# Side-chain changes in a minibinder against primosomal replication protein N

This site on primosomal replication protein N from *Saezia sanguinis* poses a mixed chemical problem. Its strands and loops place positively charged arginines alongside aromatic rings and small residues, so a binder must accommodate both charge and nonpolar surface. All structures and binding effects described here are predicted in silico, not measured.

Target sequence: MNAIDTIGPGQGVNQCHLQARIESLGSDRYTPAGILALDLVLAHQSSQMELGSSRQVVLSIKAVAFGEVAQKLRLADMQSVYVFDGFLASRGRTQQVILHISDFQSV

Starting 89-residue minibinder: MNPELKAFVLRVSRENQDFSPREVLRKLIRIAREEMPARPDSPPLTPEEIEAAAAKLPPNEDGYMTREEYEAAMALYVRVLEIHLGLAQ

Folding the sequences together gives this model.
Amino acid sequence: MNAIDTIGPGQGVNQCHLQARIESLGSDRYTPAGILALDLVLAHQSSQMELGSSRQVVLSIKAVAFGEVAQKLRLADMQSVYVFDGFLASRGRTQQVILHISDFQSV
Amino acid sequence: MNPELKAFVLRVSRENQDFSPREVLRKLIRIAREEMPARPDSPPLTPEEIEAAAAKLPPNEDGYMTREEYEAAMALYVRVLEIHLGLAQ
Repeated sequence: MNAIDTIGPGQGVNQCHLQARIESLGSDRYTPAGILALDLVLAHQSSQMELGSSRQVVLSIKAVAFGEVAQKLRLADMQSVYVFDGFLASRGRTQQVILHISDFQSV
Repeated sequence: MNPELKAFVLRVSRENQDFSPREVLRKLIRIAREEMPARPDSPPLTPEEIEAAAAKLPPNEDGYMTREEYEAAMALYVRVLEIHLGLAQ
């Protein structure tokens, strides 16, 4: 019998699912450990309900991908729309928020 | 490049991926002092020497570097360890 599969107070949920297109791709960079890091800017548009009213949402968000995901994203069609899965984190030790992309899929 | 020192650099780098290249250099030297004691006749790196080496590294707020910067940083990290251990000029 396996241990109870519970998440304690010190393990927070941080999951992002964002439908977006790739607005720009940065040059290849490398982590201190030598892993490929690809910077991106994602452009998102949607209509959201807020307090019973429709709100148009337009945003750009900085993102980063590593390794195999980065390799795939380098070849992605920039005119296509994808759903990006990942989590939010600070860029380095700054206050900038960046999306770490774990996976992406065609819409 | 000395493969044992390169491996040490890579381990420290993996454990400190949120730090700038300059901060990784400073941490590398601090950790090396604890784990790789210099020979008794080897003078320790001074704070001035450490900061001079750090200044050769890009000031990126994240630790991410271009290919050229990464290759230069790796070489510098290993060289600083060689100097620390008394294995270089």

Each variant is built from and compared with the incumbent, the best design so far. All changes are in the binder.

## E61→D

Variant E61→D is predicted to preserve affinity. Binder loop residue 61 rests against target T94 as either glutamate or aspartate, suggesting that the extra reach of glutamate is unnecessary. The starting design remains the incumbent.

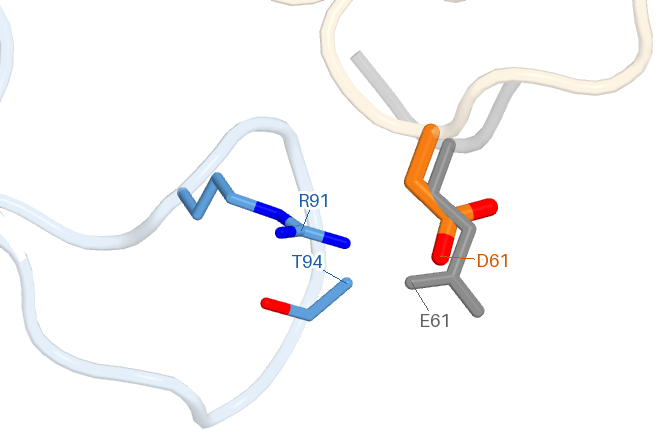
E61→D with target R91 and T94, showing the old side chain in gray, the new one in orange and target residues in blue. Here and below, any dashes link polar atoms that lie close in one sampled model; the text follows the consensus of the predictions, so the two can differ.

## Y64→F + R67→K

In predicted binding, Y64→F + R67→K is neither a gain nor a loss. Without its hydroxyl, the ring at binder loop position 64 still meets target R29, T31, A37 and F66. In helix 4, lysine stays against target Y30 but lacks the hydrogen bond that arginine makes to it. Both polar features appear dispensable, and neither change is kept.

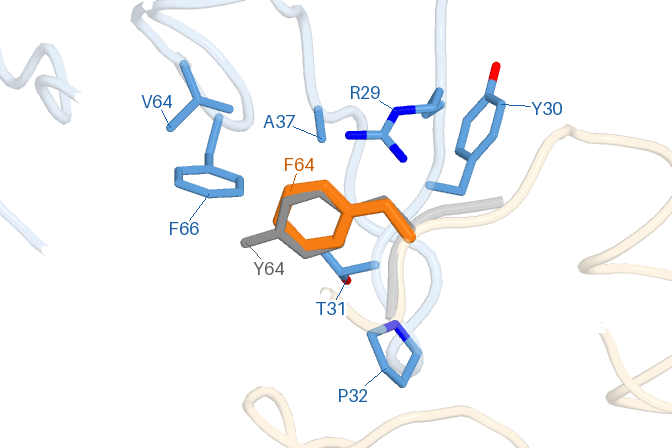
Y64→F among target residues including R29, T31, A37 and F66.

## R14→F + D62→W

For R14→F + D62→W, the model expects binding to fall. In the incumbent, R14 in helix 1 touches target A33, and loop residue D62 forms salt bridges with target R29 and R91. The variant cannot be placed reliably on the target, so its contacts are unknown. Trading a paired charge for a bulky ring is a plausible cause, but the effects of the two changes cannot be separated. Both are dropped.

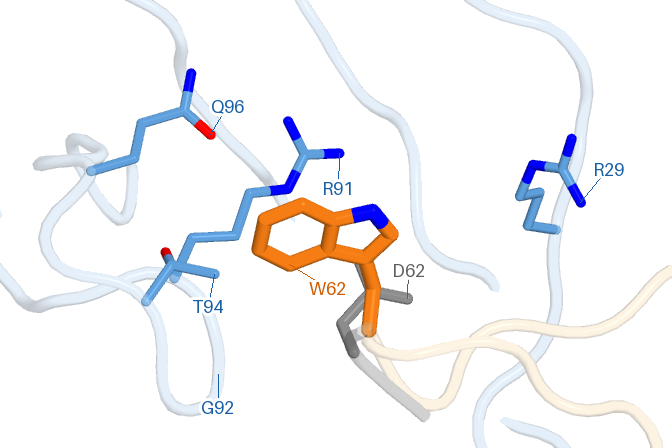
D62→W with nearby target residues, including R29 and R91.

## F19→H + R67→K

The prediction classes F19→H + R67→K as affinity-preserving. Binder loop residue F19 lies against target R93, whereas histidine only grazes target P32. K67 again touches target Y30 without a hydrogen bond. Neither lost interaction seems essential, and the incumbent stands.

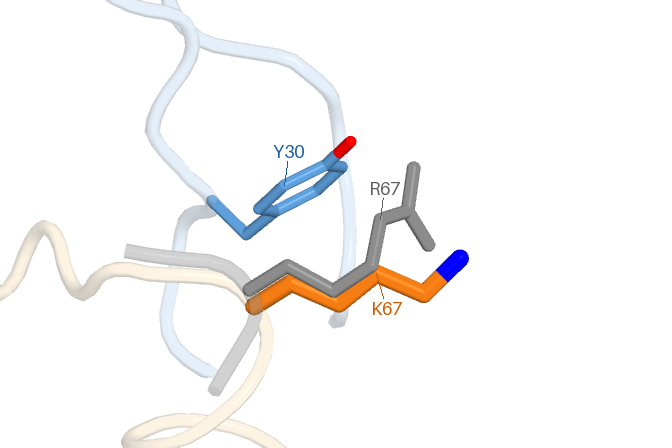
R67→K beside target Y30.

## R67→F

In modelled binding, R67→F is level with the incumbent and is not adopted. Phenylalanine gives up the hydrogen bond from helix 4 to target Y30 but retains the packing. Arginine, lysine and phenylalanine all offer carbon surface to that ring, which may be all the position needs.

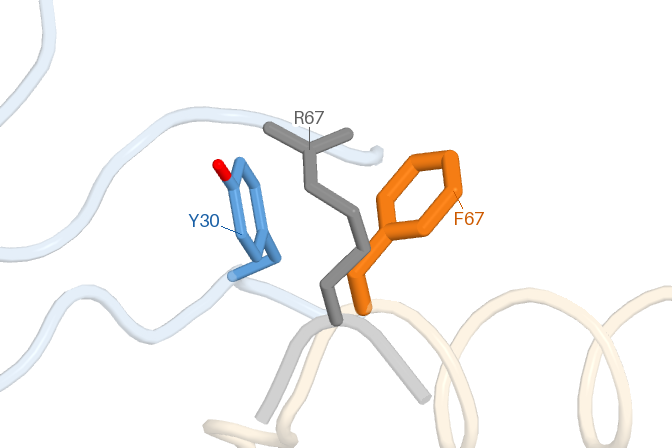
R67→F beside target Y30.

## S20→N + P59→D

For S20→N + P59→D, binding is expected to rise. Neither binder loop position makes lasting contact with the target, before or after. Elsewhere, binder F19 gains contact with target T31, and binder M65 with target P32. Binder S13 loses its hydrogen bond to the P32 backbone, and binder D62 comes near the like charge of target D39.

These mixed shifts do not clearly explain the gain. The loops may settle differently, since removing a proline frees the backbone, but neither change can be credited alone. Both enter the incumbent.

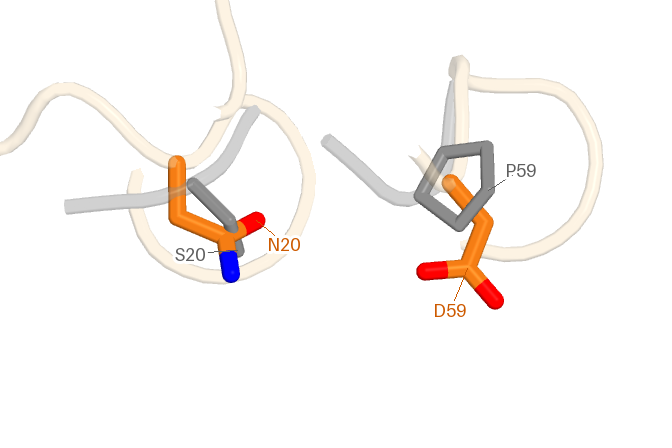
S20→N + P59→D, with the old binder overlaid on the new pose and no target residue near enough to draw.

## Y64→L

Variant Y64→L is predicted to enhance affinity. Leucine in this binder loop meets the same target residues as tyrosine (R29, T31, A37 and F66), although a backbone hydrogen bond to R29 seen in the incumbent disappears. The patch apparently needs no aromatic partner, and a smaller, branched hydrocarbon may fit its nonpolar surfaces more comfortably. L64 is carried forward.

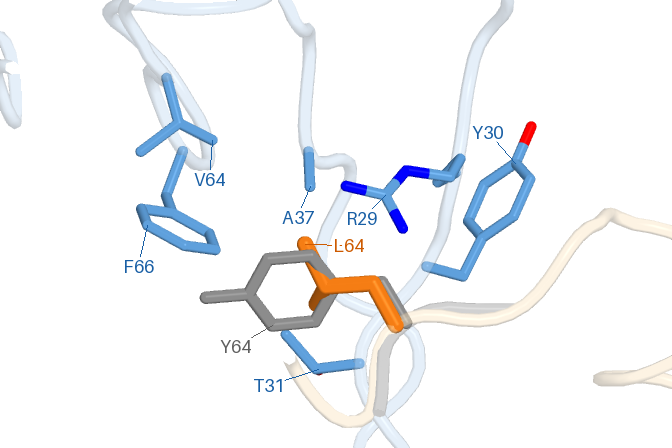
Y64→L among target residues including R29, T31, A37 and F66.

## S13→A

In computed binding, S13→A is an improvement over the incumbent. Both side chains sit in helix 1 against target P32 and A33. Serine has already lost its hydrogen bond here, so alanine may help by removing an unpaired hydroxyl from a nonpolar contact. Binder P21 also gains contact with P32, while binder F19 leaves target T31 and F66. A13 is kept.

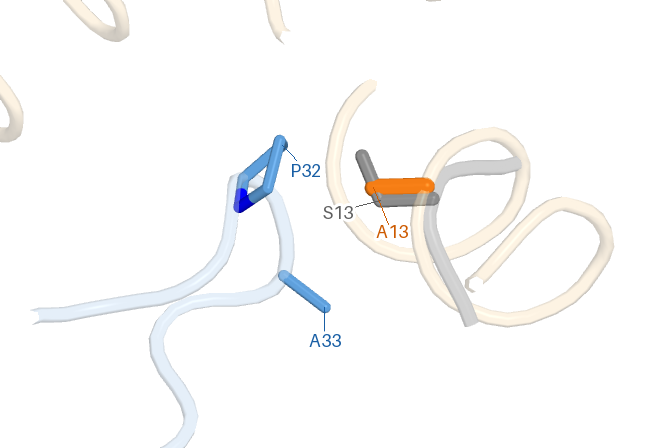
S13→A next to target P32 and A33.

## D62→Q

For D62→Q, the model expects binding to fall sharply. The binder's loop aspartate forms salt bridges with target R29 and R91, whereas neutral glutamine merely rests against R91. This isolated change suggests that the arginines need a negative partner and that polarity alone is a poor substitute. D62 stays.

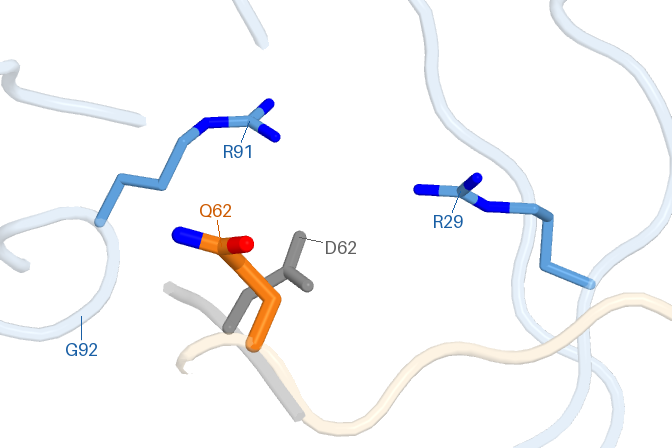
D62→Q with target R29, R91 and G92.

## A13→P + M65→Q

The prediction marks A13→P + M65→Q as affinity-lowering. Proline retains the contacts with target P32 and A33 but may distort helix 1. At binder loop position 65, glutamine keeps the backbone-to-backbone hydrogen bond with target Y30 but loses methionine's contact with P32. Binder P21 also parts from P32. Either change could be responsible, and both are discarded.

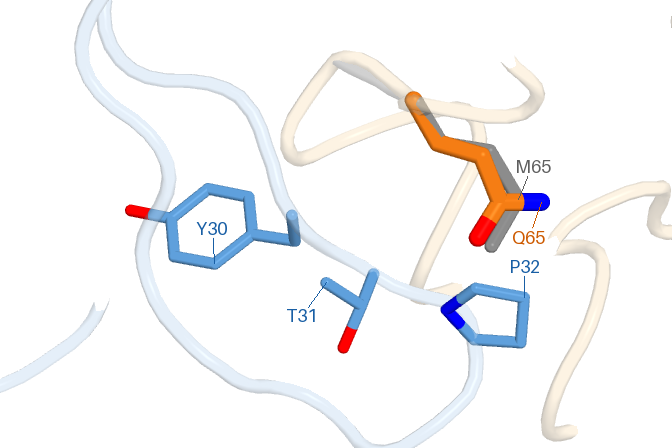
M65→Q alongside target Y30, T31 and P32.

## E61→A

In predicted binding, E61→A neither gains nor loses ground. The loop glutamate lies against target T94, while alanine only brushes the target loop from R91 to T94. Unlike the neighbouring D62, this acid appears to contribute little. The incumbent is unchanged.

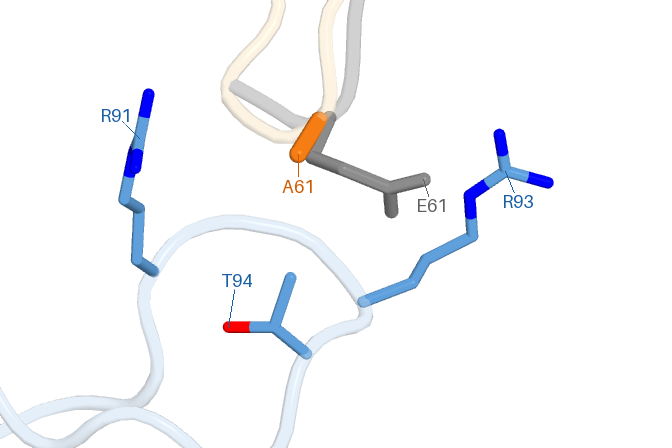
E61→A near target R91, R93 and T94.

## E61→D on the updated incumbent

For E61→D, binding is again expected to hold. Aspartate maintains the contact with target T94, so the intervening changes seem not to have made side-chain length important here. E61 remains.

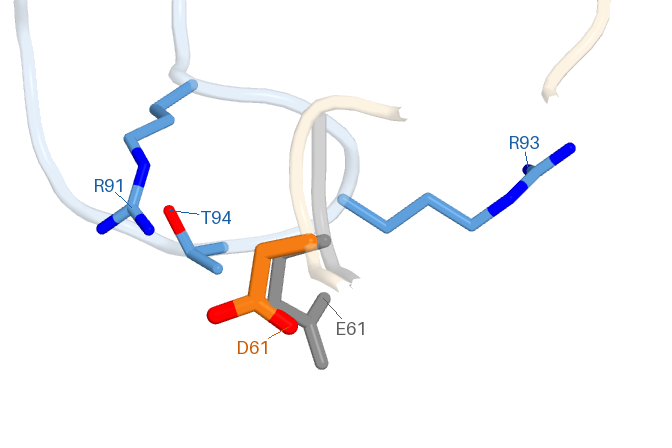
E61→D near target R91, R93 and T94.

## E23→D + I50→V

Variant E23→D + I50→V is modelled as affinity-preserving. These conservative changes shorten side chains in helices 2 and 3 that do not consistently reach the target in either form. Binder F19 regains target T31 and F66 as binder P21 loses target P32, shifts that may be minor or may offset each other. Neither change is retained.

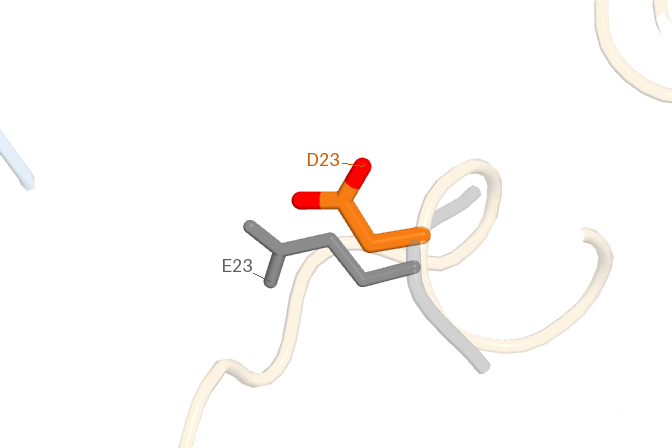
E23→D, with no target residue close enough to show.

## F19→A

In computed binding, F19→A is on a par with the incumbent. This binder loop position only skims target P32 with or without the ring, which probably explains why so large a truncation is tolerated. F19 stays.

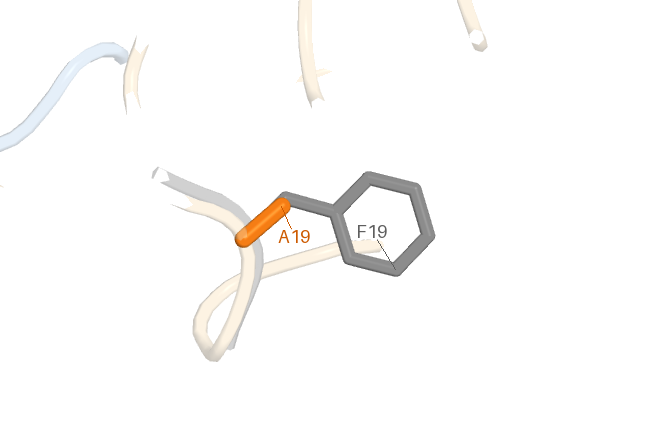
F19→A, with no target residue within drawing range.

## D18→N

For D18→N, the model expects binding to hold. The binder's loop aspartate has no persistent partner on the target, and asparagine makes only glancing contact with target P32. Charge at this edge of the interface seems unimportant, and the change is not adopted.

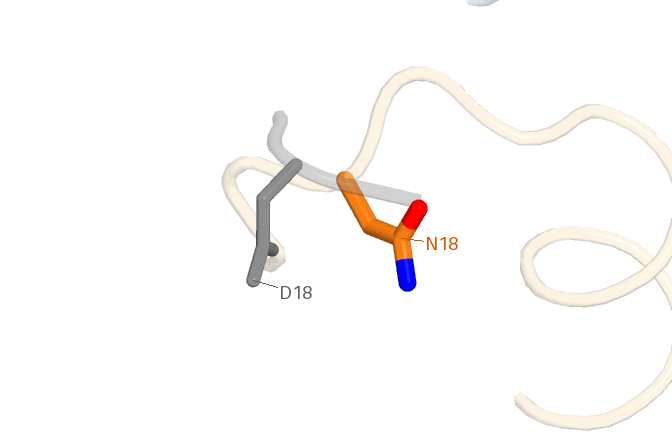
D18→N, with no target residue near enough to appear.

## K56→R

Variant K56→R is predicted to leave affinity about the same. It preserves a positive charge in helix 3, where neither side chain steadily engages the target. The incumbent stands.

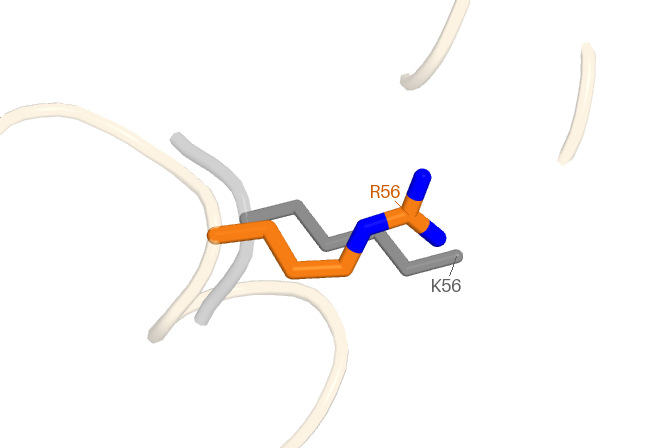
K56→R, with the target too distant to be drawn.

## E61→S + M65→R

In predicted binding, E61→S + M65→R is a step backward. In the binder loop, serine exchanges glutamate's contact with target T94 for a light touch along R91 to T94. Arginine keeps both the backbone hydrogen bond with target Y30 and the contact with target P32. Binder F19 settles against target T31, P32 and F66, while binder P21 loses P32.

The contacts offer no clear explanation. The tolerance of position 61 casts suspicion on R65, whose charged group may suit P32 less well than methionine does, but no variant isolates it. Both changes are dropped.

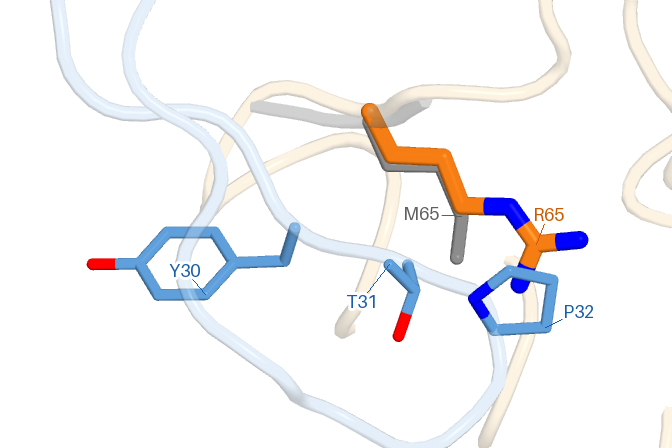
M65→R alongside target Y30, T31 and P32.

## S13→A + S20→N + P59→D + Y64→L

The best design overall carries these four changes. It is predicted to bind far better than the starting design, and its interface is modelled with confidence.

Final sequence: MNPELKAFVLRVARENQDFNPREVLRKLIRIAREEMPARPDSPPLTPEEIEAAAAKLPDNEDGLMTREEYEAAMALYVRVLEIHLGLAQ

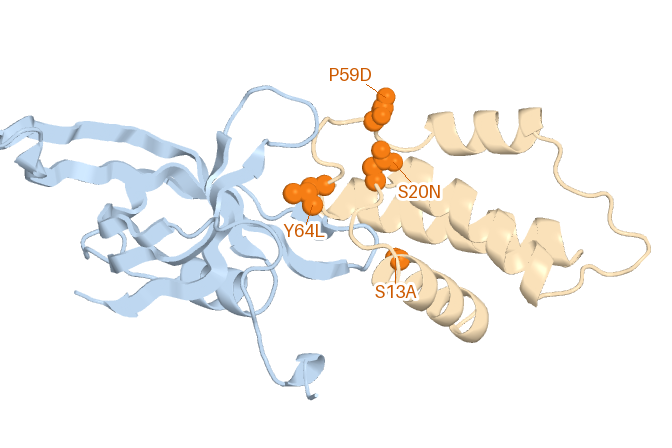
The whole final complex, with the target in pale blue, the binder in pale orange and side chains that differ from the start as orange spheres.

## What this target wants from a binder

The predictions favor a well-placed negative charge beside compact nonpolar contacts. Binder D62 supplies that charge to target R29 and R91, and leucine is preferred to tyrosine at binder position 64, against target R29, T31, A37 and F66. Target P32 and A33 are covered by the binder's nonpolar L10, A13, P21, V24 and M65, with alanine favored over serine at position 13. Target Y30 pairs its backbone with that of binder M65 and also contacts binder R67 and Y70. Away from direct contact, binder N20 and D59 are favored as a pair.

Binder positions 18, 19, 61 and 67 tolerate the replacements tried. The predictions argue most strongly against neutralizing D62. More tentatively, because the evidence comes from paired changes, they disfavor proline at position 13 and polar or charged replacements for M65.